The nanobody covered a surface of bacterial riboflavin synthase built mostly from β-strands, where exposed hydrophobic side chains lay among polar and charged ones. All structures described here, like every gain, loss or lack of change in binding, were estimated by computation and not measured. Residues are numbered sequentially along each chain, without an antibody numbering scheme.

Target sequence: MDKIFTGVVQGTALILKIEENNDHLIHIVQFPEELLTGLAIGDSVSYNGCCLTVAAIDNSHVGFYLFTDTLLKTALGRLAAGDKVNIERVAA

Starting nanobody: QVQLQESGGGLVQPGGSLRLSCIASGRSIDDYTVGWFRQVPGKERTFVSGIRWRTGDAYYVNSVKGRFTISRDRAKNTVYLQMNSLKPEDTAVYYCAAMDIRLVSDYWGQGTQVTVSS

Modelled complex:
Amino acid sequence: MDKIFTGVVQGTALILKIEENNDHLIHIVQFPEELLTGLAIGDSVSYNGCCLTVAAIDNSHVGFYLFTDTLLKTALGRLAAGDKVNIERVAA
Amino acid sequence: QVQLQESGGGLVQPGGSLRLSCIASGRSIDDYTVGWFRQVPGKERTFVSGIRWRTGDAYYVNSVKGRFTISRDRAKNTVYLQMNSLKPEDTAVYYCAAMDIRLVSDYWGQGTQVTVSS
Repeated sequence: MDKIFTGVVQGTALILKIEENNDHLIHIVQFPEELLTGLAIGDSVSYNGCCLTVAAIDNSHVGFYLFTDTLLKTALGRLAAGDKVNIERVAA
Repeated sequence: QVQLQESGGGLVQPGGSLRLSCIASGRSIDDYTVGWFRQVPGKERTFVSGIRWRTGDAYYVNSVKGRFTISRDRAKNTVYLQMNSLKPEDTAVYYCAAMDIRLVSDYWGQGTQVTVSS
């Protein structure tokens, strides 16, 4: 298996807002510039160790959906606005 | 309020094609990313593809790049997902979603089944 060259970009990001709906949460997260370069909707990131897909980007604000299964199986449901999260992603 | 209506799902053989449609109505979607999530039984919904309505910028998860094409027709207020080279792992319910991160609002369709089976 010789396929992997990865440039890993990592850092912390700030949760600005959490919107709660009946069957999911939306996290709006402020990313620092280092984590934003080359980031696109559809990319997977590690979000406090949980794999999430970037669902929206508006300037430095990045949106994530956290659906019921993720909330039941992880500690992500305990996060609140003002918390920082660890982000890791593969730089293209 | 935005209402989303999907259509175009069905049964298709591996290697086949389908085109999903999602018609939006109610209010302007200019500030929305409109796209598709899919859900395999027993798993949560995952993002497939999206298009920023205003700019036409398109986004895809890696597993569908080169096979799926998202587009929009502004006159018909419709988003299309052209799905080519379909594989059994593409079998899922496909949900249309409209997402506006600035307003922290989203809208969802009821889903359309896509089944890829020999």

The binder's framework residues Phe37, Glu44, Arg45 and Trp108 gathered around the target's Phe67, while its Phe47 and CDR2 lay near the target's Ile41. CDR3 crossed the strands bearing the target's Ile26, Ile28 and Tyr65.

## Design 1: positions 59 and 104

Y59R replaced a CDR2 tyrosine resting on the target's Ile41, and V104I enlarged a CDR3 valine touching the target's Lys17, Glu19, Ile26 and Ile28. With these edits, the target was predicted to be held far more weakly. No reliable binding arrangement emerged, leaving the cause unresolved.

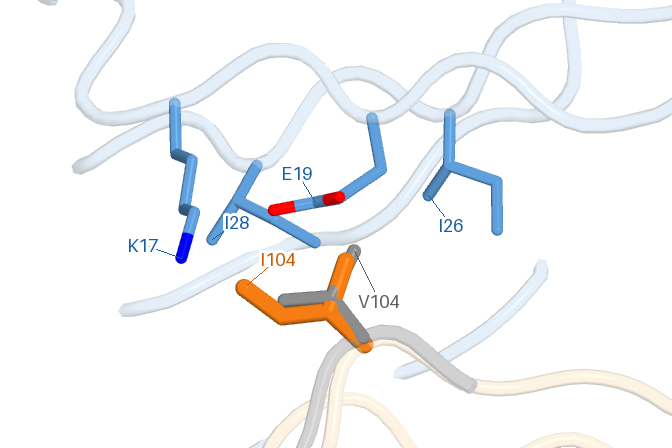
V104I beside the target's Lys17, Glu19, Ile26 and Ile28, with the old side chain gray, the new one orange and target residues blue. Each close-up shows one of several predicted models, with close polar atoms joined by dashes; a bond that most other predictions lack is treated as absent in the text.

## Design 2: positions 59, 101, 102 and 106

Y59W was combined with I101S, R102G and D106I in CDR3. On the target, Tyr59 had touched Ile41; Ile101 had nestled among Ile28, Ala56, Asp58, His61 and Val62; Arg102 had met Asp58; and Asp106 had hydrogen-bonded to Asn21, His24 and Tyr65. In the prediction, this design came out far behind the starting one. It could not be placed with confidence, plausibly because it gave up both hydrophobic packing and hydrogen bonds.

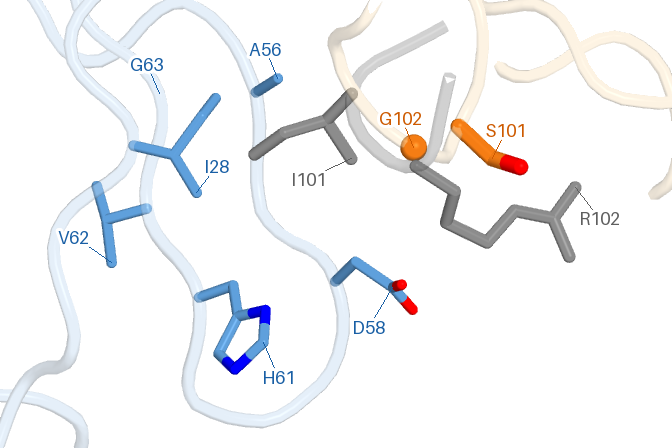
I101S and R102G, overlaid on the earlier pose, near the target's Ile28, Asp58, His61 and Val62.

## Design 3: position 105

S105K changed a CDR3 serine with no persistent target contact. Given this edit, the model expected improved binding, and it was carried forward. Lys105 made no lasting contact either. Elsewhere, the binder's Tyr59, Met99 and Ile101 gained packing against the target's Ala40, Ile26 and Ile57, respectively, while its Asp106 lost the hydrogen bond to Tyr65. The benefit may have been indirect, through a resettling of CDR3.

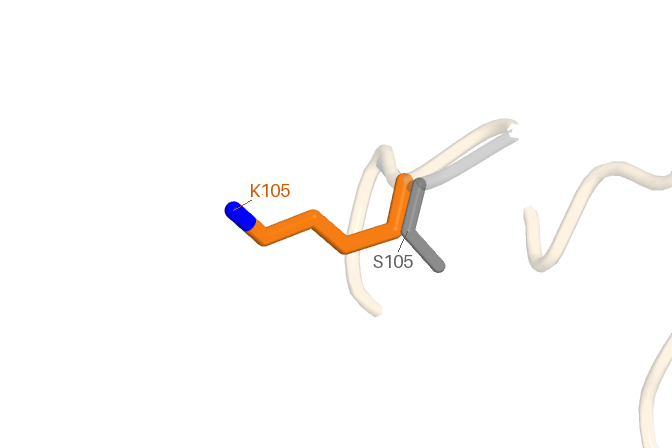
S105K, with no target residue close enough to be drawn.

## Design 4: positions 98 and 106

A98P altered a CDR3 alanine that grazed the target's Tyr65. D106Y replaced the aspartate bonded to the target's Asn21 and His24 and lying against Ile26 and Tyr65. The binder bearing both was predicted to underperform the best design so far by a wide margin. Its placement was uncertain; proline may have distorted the base of the loop, or tyrosine may have fitted poorly.

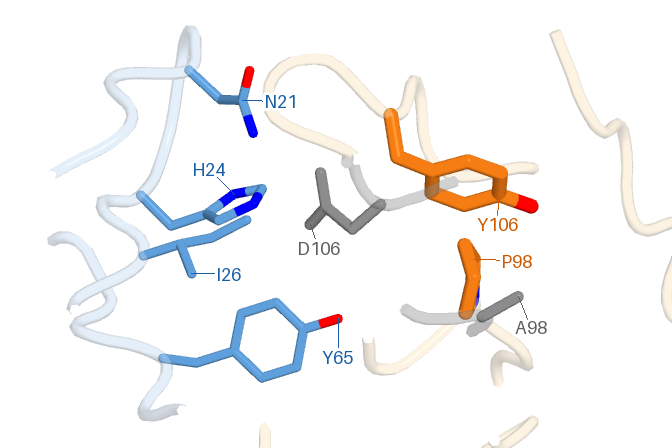
A98P and D106Y, overlaid on the earlier pose, near the target's Asn21, His24, Ile26 and Tyr65.

## Design 5: positions 52 and 103

R52K exchanged a CDR2 arginine that touched the target's Ile41 and hydrogen-bonded to the backbone of Ile57. L103E replaced a CDR3 leucine without a regular partner. This variant's predicted binding was judged better, and both edits were kept. Lys52 preserved the arginine's interactions and Glu103 formed no stable ones, so the contacts did not explain the gain.

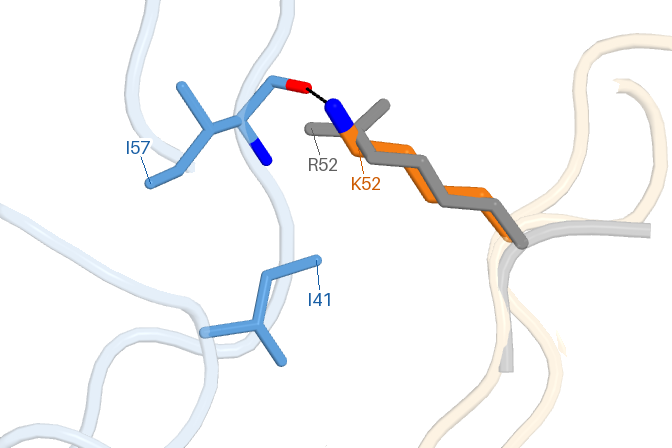
R52K beside the target's Ile41 and Ile57.

## Design 6: positions 29, 59, 100 and 104

I29L in CDR1 and D100N in CDR3 changed residues lacking consistent target contacts. Y59G removed the ring lying on the target's Ala40 and Ile41, and V104A shortened the side chain against its Lys17, Glu19, Ile26 and Ile28. With these edits, predicted affinity rose, and all four were retained.

Leu29 and Asn100 still had no steady partners, Gly59 only brushed Ile41, and Ala104 kept Lys17 and Ile28. The binder's Thr33 and Phe47 reached the target's Ala56 and Ala55, respectively, and its Glu44 bonded to the backbone of Asp69, although Lys52 left Ile41. Smaller side chains may have allowed closer seating, but no edit could be credited individually.

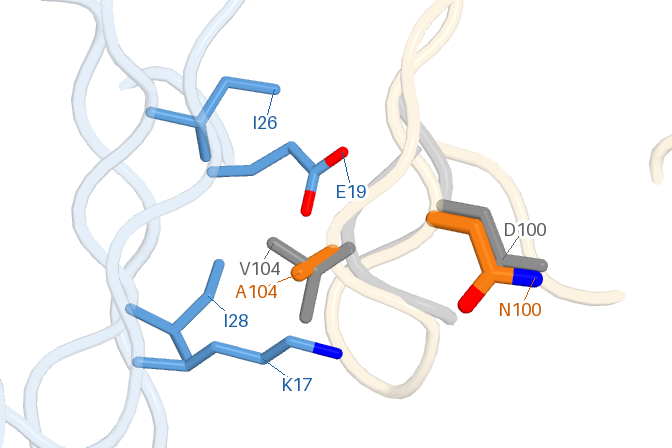
V104A and D100N, with the target's Lys17, Glu19, Ile26 and Ile28.

## Design 7: positions 50 and 101

G50Y added a ring where a CDR2 glycine skimmed the target's Ile41. I101W enlarged the isoleucine lodged among the target's Ile28, Ala56, Ile57, Asp58, His61 and Val62. The target was expected to be held much more weakly. No dependable complex was obtained, and crowding at either position was a plausible cause.

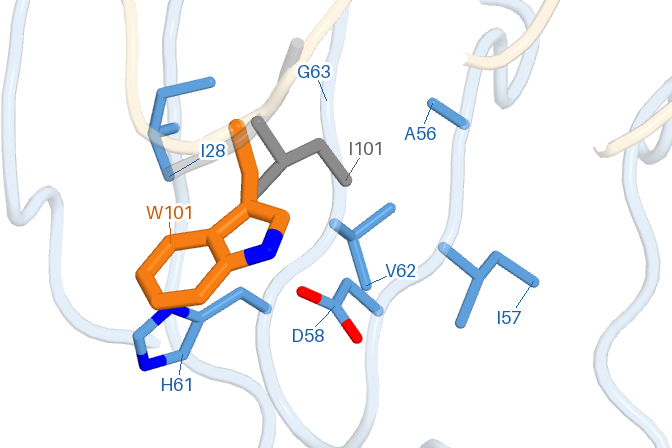
I101W, overlaid on the earlier pose, among the target's Ile28, Ala56, Asp58, His61 and Val62.

## Design 8: positions 52, 59, 104 and 106

K52L replaced a lysine that by now formed a salt bridge with the target's Asp58 as well as its backbone bond to Ile57. G59V, A104I and D106W added bulk opposite the target's Ile41, Lys17/Ile28 and Asn21/His24, respectively. This design was predicted to fall far behind the best so far. It found no convincing orientation, perhaps because polar anchors were lost as the interface grew more crowded.

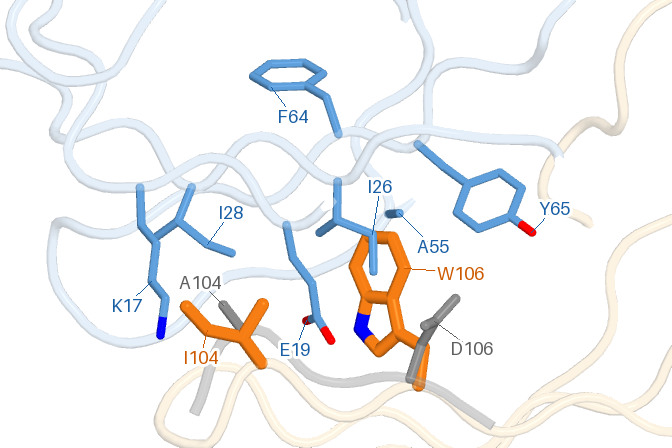
D106W and A104I near the target's Lys17, Glu19, Ile26, Ile28 and Tyr65.

## Design 9: position 106

D106S shortened and neutralized the residue that bonded to the target's Asn21 and His24 and touched Ile26 and Tyr65. The model expected essentially unaltered binding, and the edit was not adopted. Ser106 still bonded to His24, held Asn21 through its backbone and touched Tyr65. The binder's Tyr60 and Arg102 gained backbone hydrogen bonds to the target's Ile41 and Lys17, while Glu44 lost its bond to Asp69. A negative charge therefore seemed dispensable at this position.

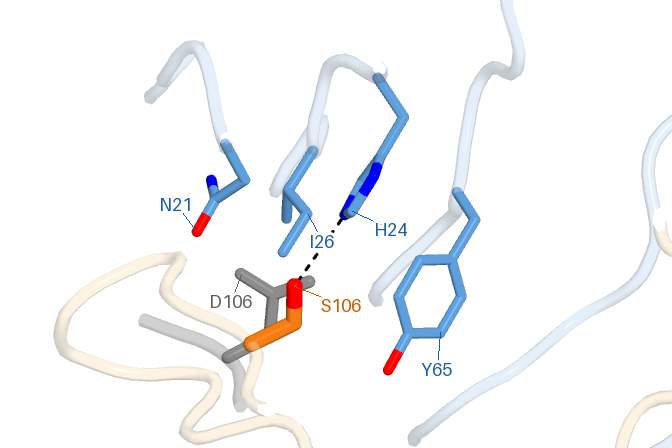
D106S with the target's Asn21, His24, Ile26 and Tyr65.

## Design 10: position 33

T33V swapped a hydroxyl for a methyl group on the CDR1 residue touching the target's Ala56. The binder bearing it was predicted to perform like the best design so far, which stayed in place. Val33 contacted both Ala56 and Ile41, and the binder's Tyr60 gained a backbone bond to Ile41. Apparently, either small branched side chain suited this site.

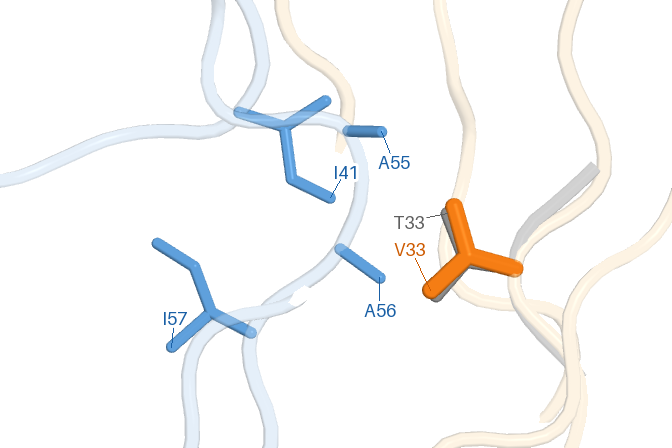
T33V near the target's Ile41, Ala55, Ala56 and Ile57.

## Design 11: positions 50, 57, 101 and 106

G50W and D57P changed CDR2 residues at the fringe of the target's Ile41. I101T made the residue against the target's Ile28 and Val62 smaller and more polar, and D106F removed the carboxylate facing its Asn21 and His24. Computed binding was judged far worse. With no trustworthy structure, crowding, backbone strain and lost contacts all remained possible explanations.

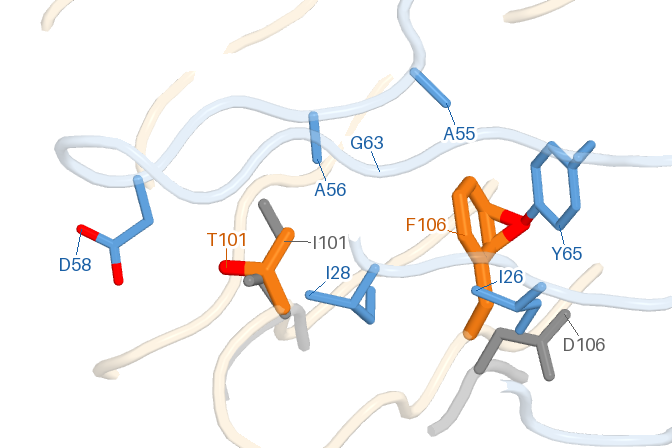
I101T and D106F near the target's Ile26, Ile28, Ala56, Asp58 and Tyr65.

## Design 12: position 50

G50I alone replaced the glycine that lightly touched the target's Ile41. Predicted affinity fell sharply, and the binder could no longer be positioned reliably. This suggested little room for a bulky side chain here, which would also fit the tyrosine and tryptophan variants.

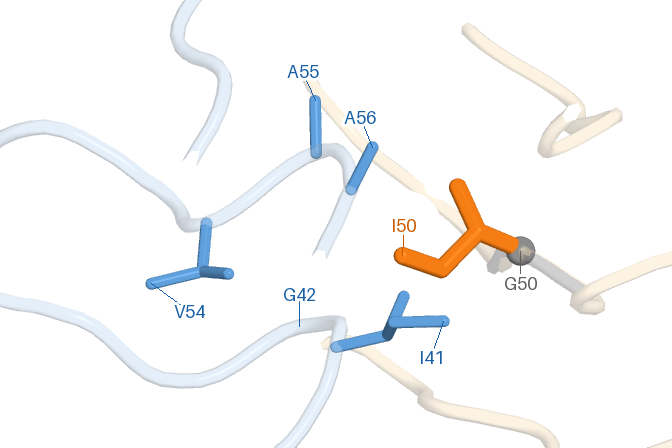
G50I, overlaid on the earlier pose, near the target's Ile41, Gly42, Val54, Ala55 and Ala56.

## Design 13: positions 53 and 105

W53F changed a CDR2 tryptophan without a lasting target contact, and K105V replaced a lysine just reaching the target's Ile26. The target was predicted to be held about equally tightly, and neither edit was kept. Both new residues remained peripheral, although the binder's Phe47 and Ala104 lost contact with the target's Ala55 and Ile28. The earlier gain at position 105 thus seemed not to require a positive charge.

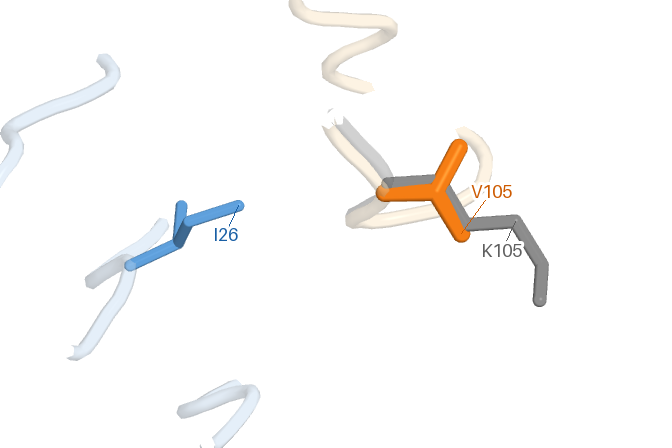
K105V beside the target's Ile26.

## Design 14: positions 59, 101, 102 and 106

G59Y restored the tyrosine near the target's Ile41, and I101W enlarged the residue against its Ile28 and Val62. R102G removed a marginal contact with the target's Asp58, while D106L replaced the partner of its Asn21 and His24. In the prediction, the design trailed the best so far by a large margin. No credible complex formed; added bulk and lost hydrogen bonding may both have contributed.

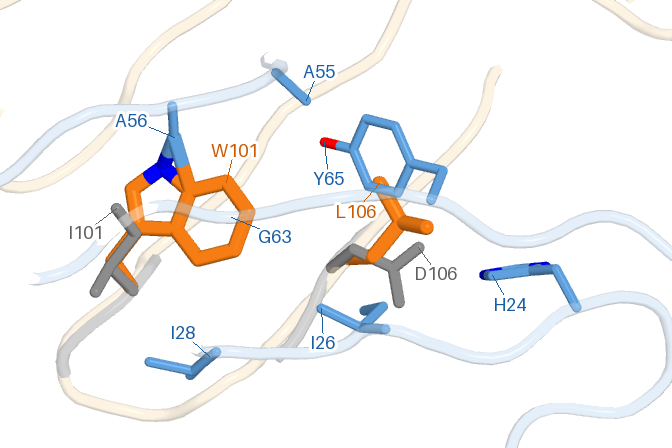
I101W and D106L near the target's His24, Ile26, Ile28, Ala56 and Tyr65.

## Design 15: positions 59 and 106

G59A added a methyl group beside the target's Ile41, and D106Y again replaced the aspartate bonded to its Asn21 and His24. The model expected diminished binding, so both were set aside. Ala59 packed against Ile41, while Tyr106 spread across the target's Glu19, Asn21, His24, Ile26 and Tyr65 and bonded to the backbones of Asn21 and His24. However, the salt bridges from the binder's Arg45 to Asp23 and Lys52 to Asp58 disappeared, as did Phe47's contact with Ala55. Extra local packing seemed to come at the expense of interactions elsewhere.

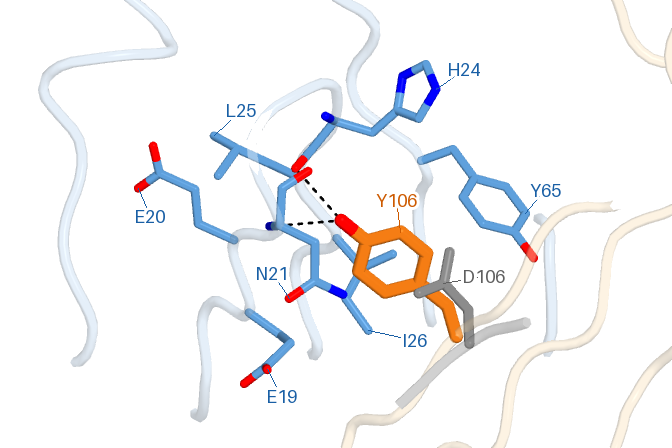
D106Y against the target's Glu19, Asn21, His24, Ile26 and Tyr65.

## Design 16: positions 59, 101, 103 and 106

G59S added a hydroxyl near the target's Ile41, and I101L reshaped the residue against its Ile28 and Val62. E103R reversed a charge at the edge of the target's Lys17, and D106N neutralized the partner of its Asn21 and His24. This binder was predicted to underperform the best design so far and was not retained. Leu101 and Asn106 kept their predecessors' contacts, Ser59 bonded to the backbone of Ile41, and Arg103 had no stable partner. The loss may have reflected the broken salt bridge between the binder's Lys52 and Asp58, together with lost packing by its Phe47 and Ala104.

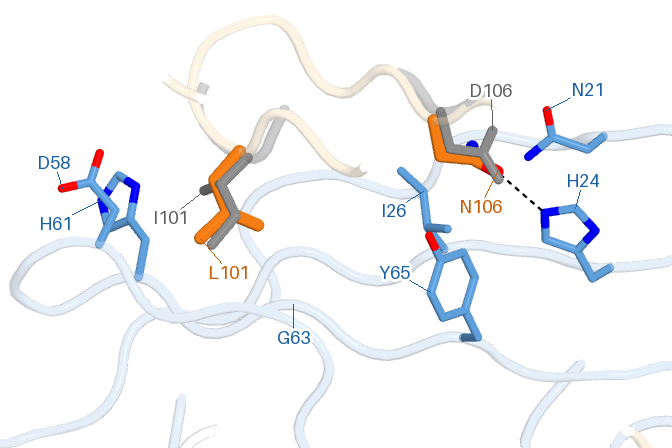
I101L and D106N near the target's Asn21, His24, Ile26, Asp58, His61 and Tyr65.

## The overall best design and the target's preferences

Design 6 was the best overall, carrying I29L, R52K, Y59G, D100N, L103E, V104A and S105K. Its predicted binding was far better than that of the starting nanobody, and its interface was modelled with confidence.

Final nanobody: QVQLQESGGGLVQPGGSLRLSCIASGRSLDDYTVGWFRQVPGKERTFVSGIKWRTGDAGYVNSVKGRFTISRDRAKNTVYLQMNSLKPEDTAVYYCAAMNIREAKDYWGQGTQVTVSS

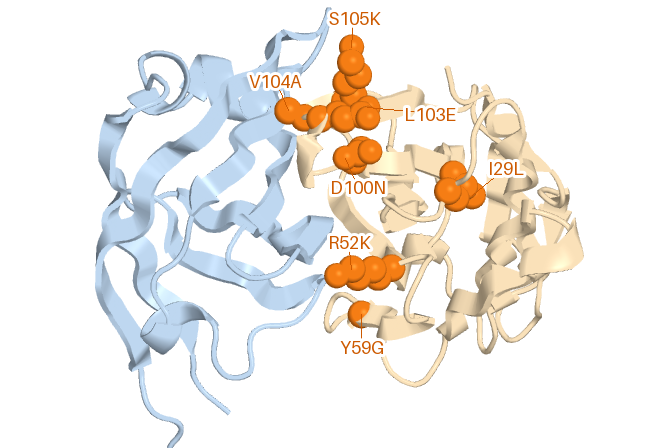
The final complex, with the target pale blue, the binder pale orange and side chains differing from the start shown as orange spheres.

The predictions favored an aliphatic residue at binder position 101, best represented by isoleucine, against the target's Ile28, Ala56 and Val62. At 106 they favored a small hydrogen-bonding residue, aspartate or serine, facing the target's Asn21 and His24. Lysine at 52 supplied a positive charge for the target's Asp58 and a donor for the Ile57 backbone.

Much of the remaining interface came from binder residues that were never varied. Phe37, Met99 and Trp108 covered the target's Tyr65, Phe47 lay across Ile41 to Ala55, Arg45 paired with Asp23, and Glu44 bonded to Thr70.

The predictions also favored glycine at binder positions 50 and 59 and alanine at 104, though only position 50 was tested alone. They argued most directly against bulk at 50 and, from combined edits, against tryptophan or small polar residues at 101, large hydrophobic residues at 106, and added packing that cost the binder its salt bridges.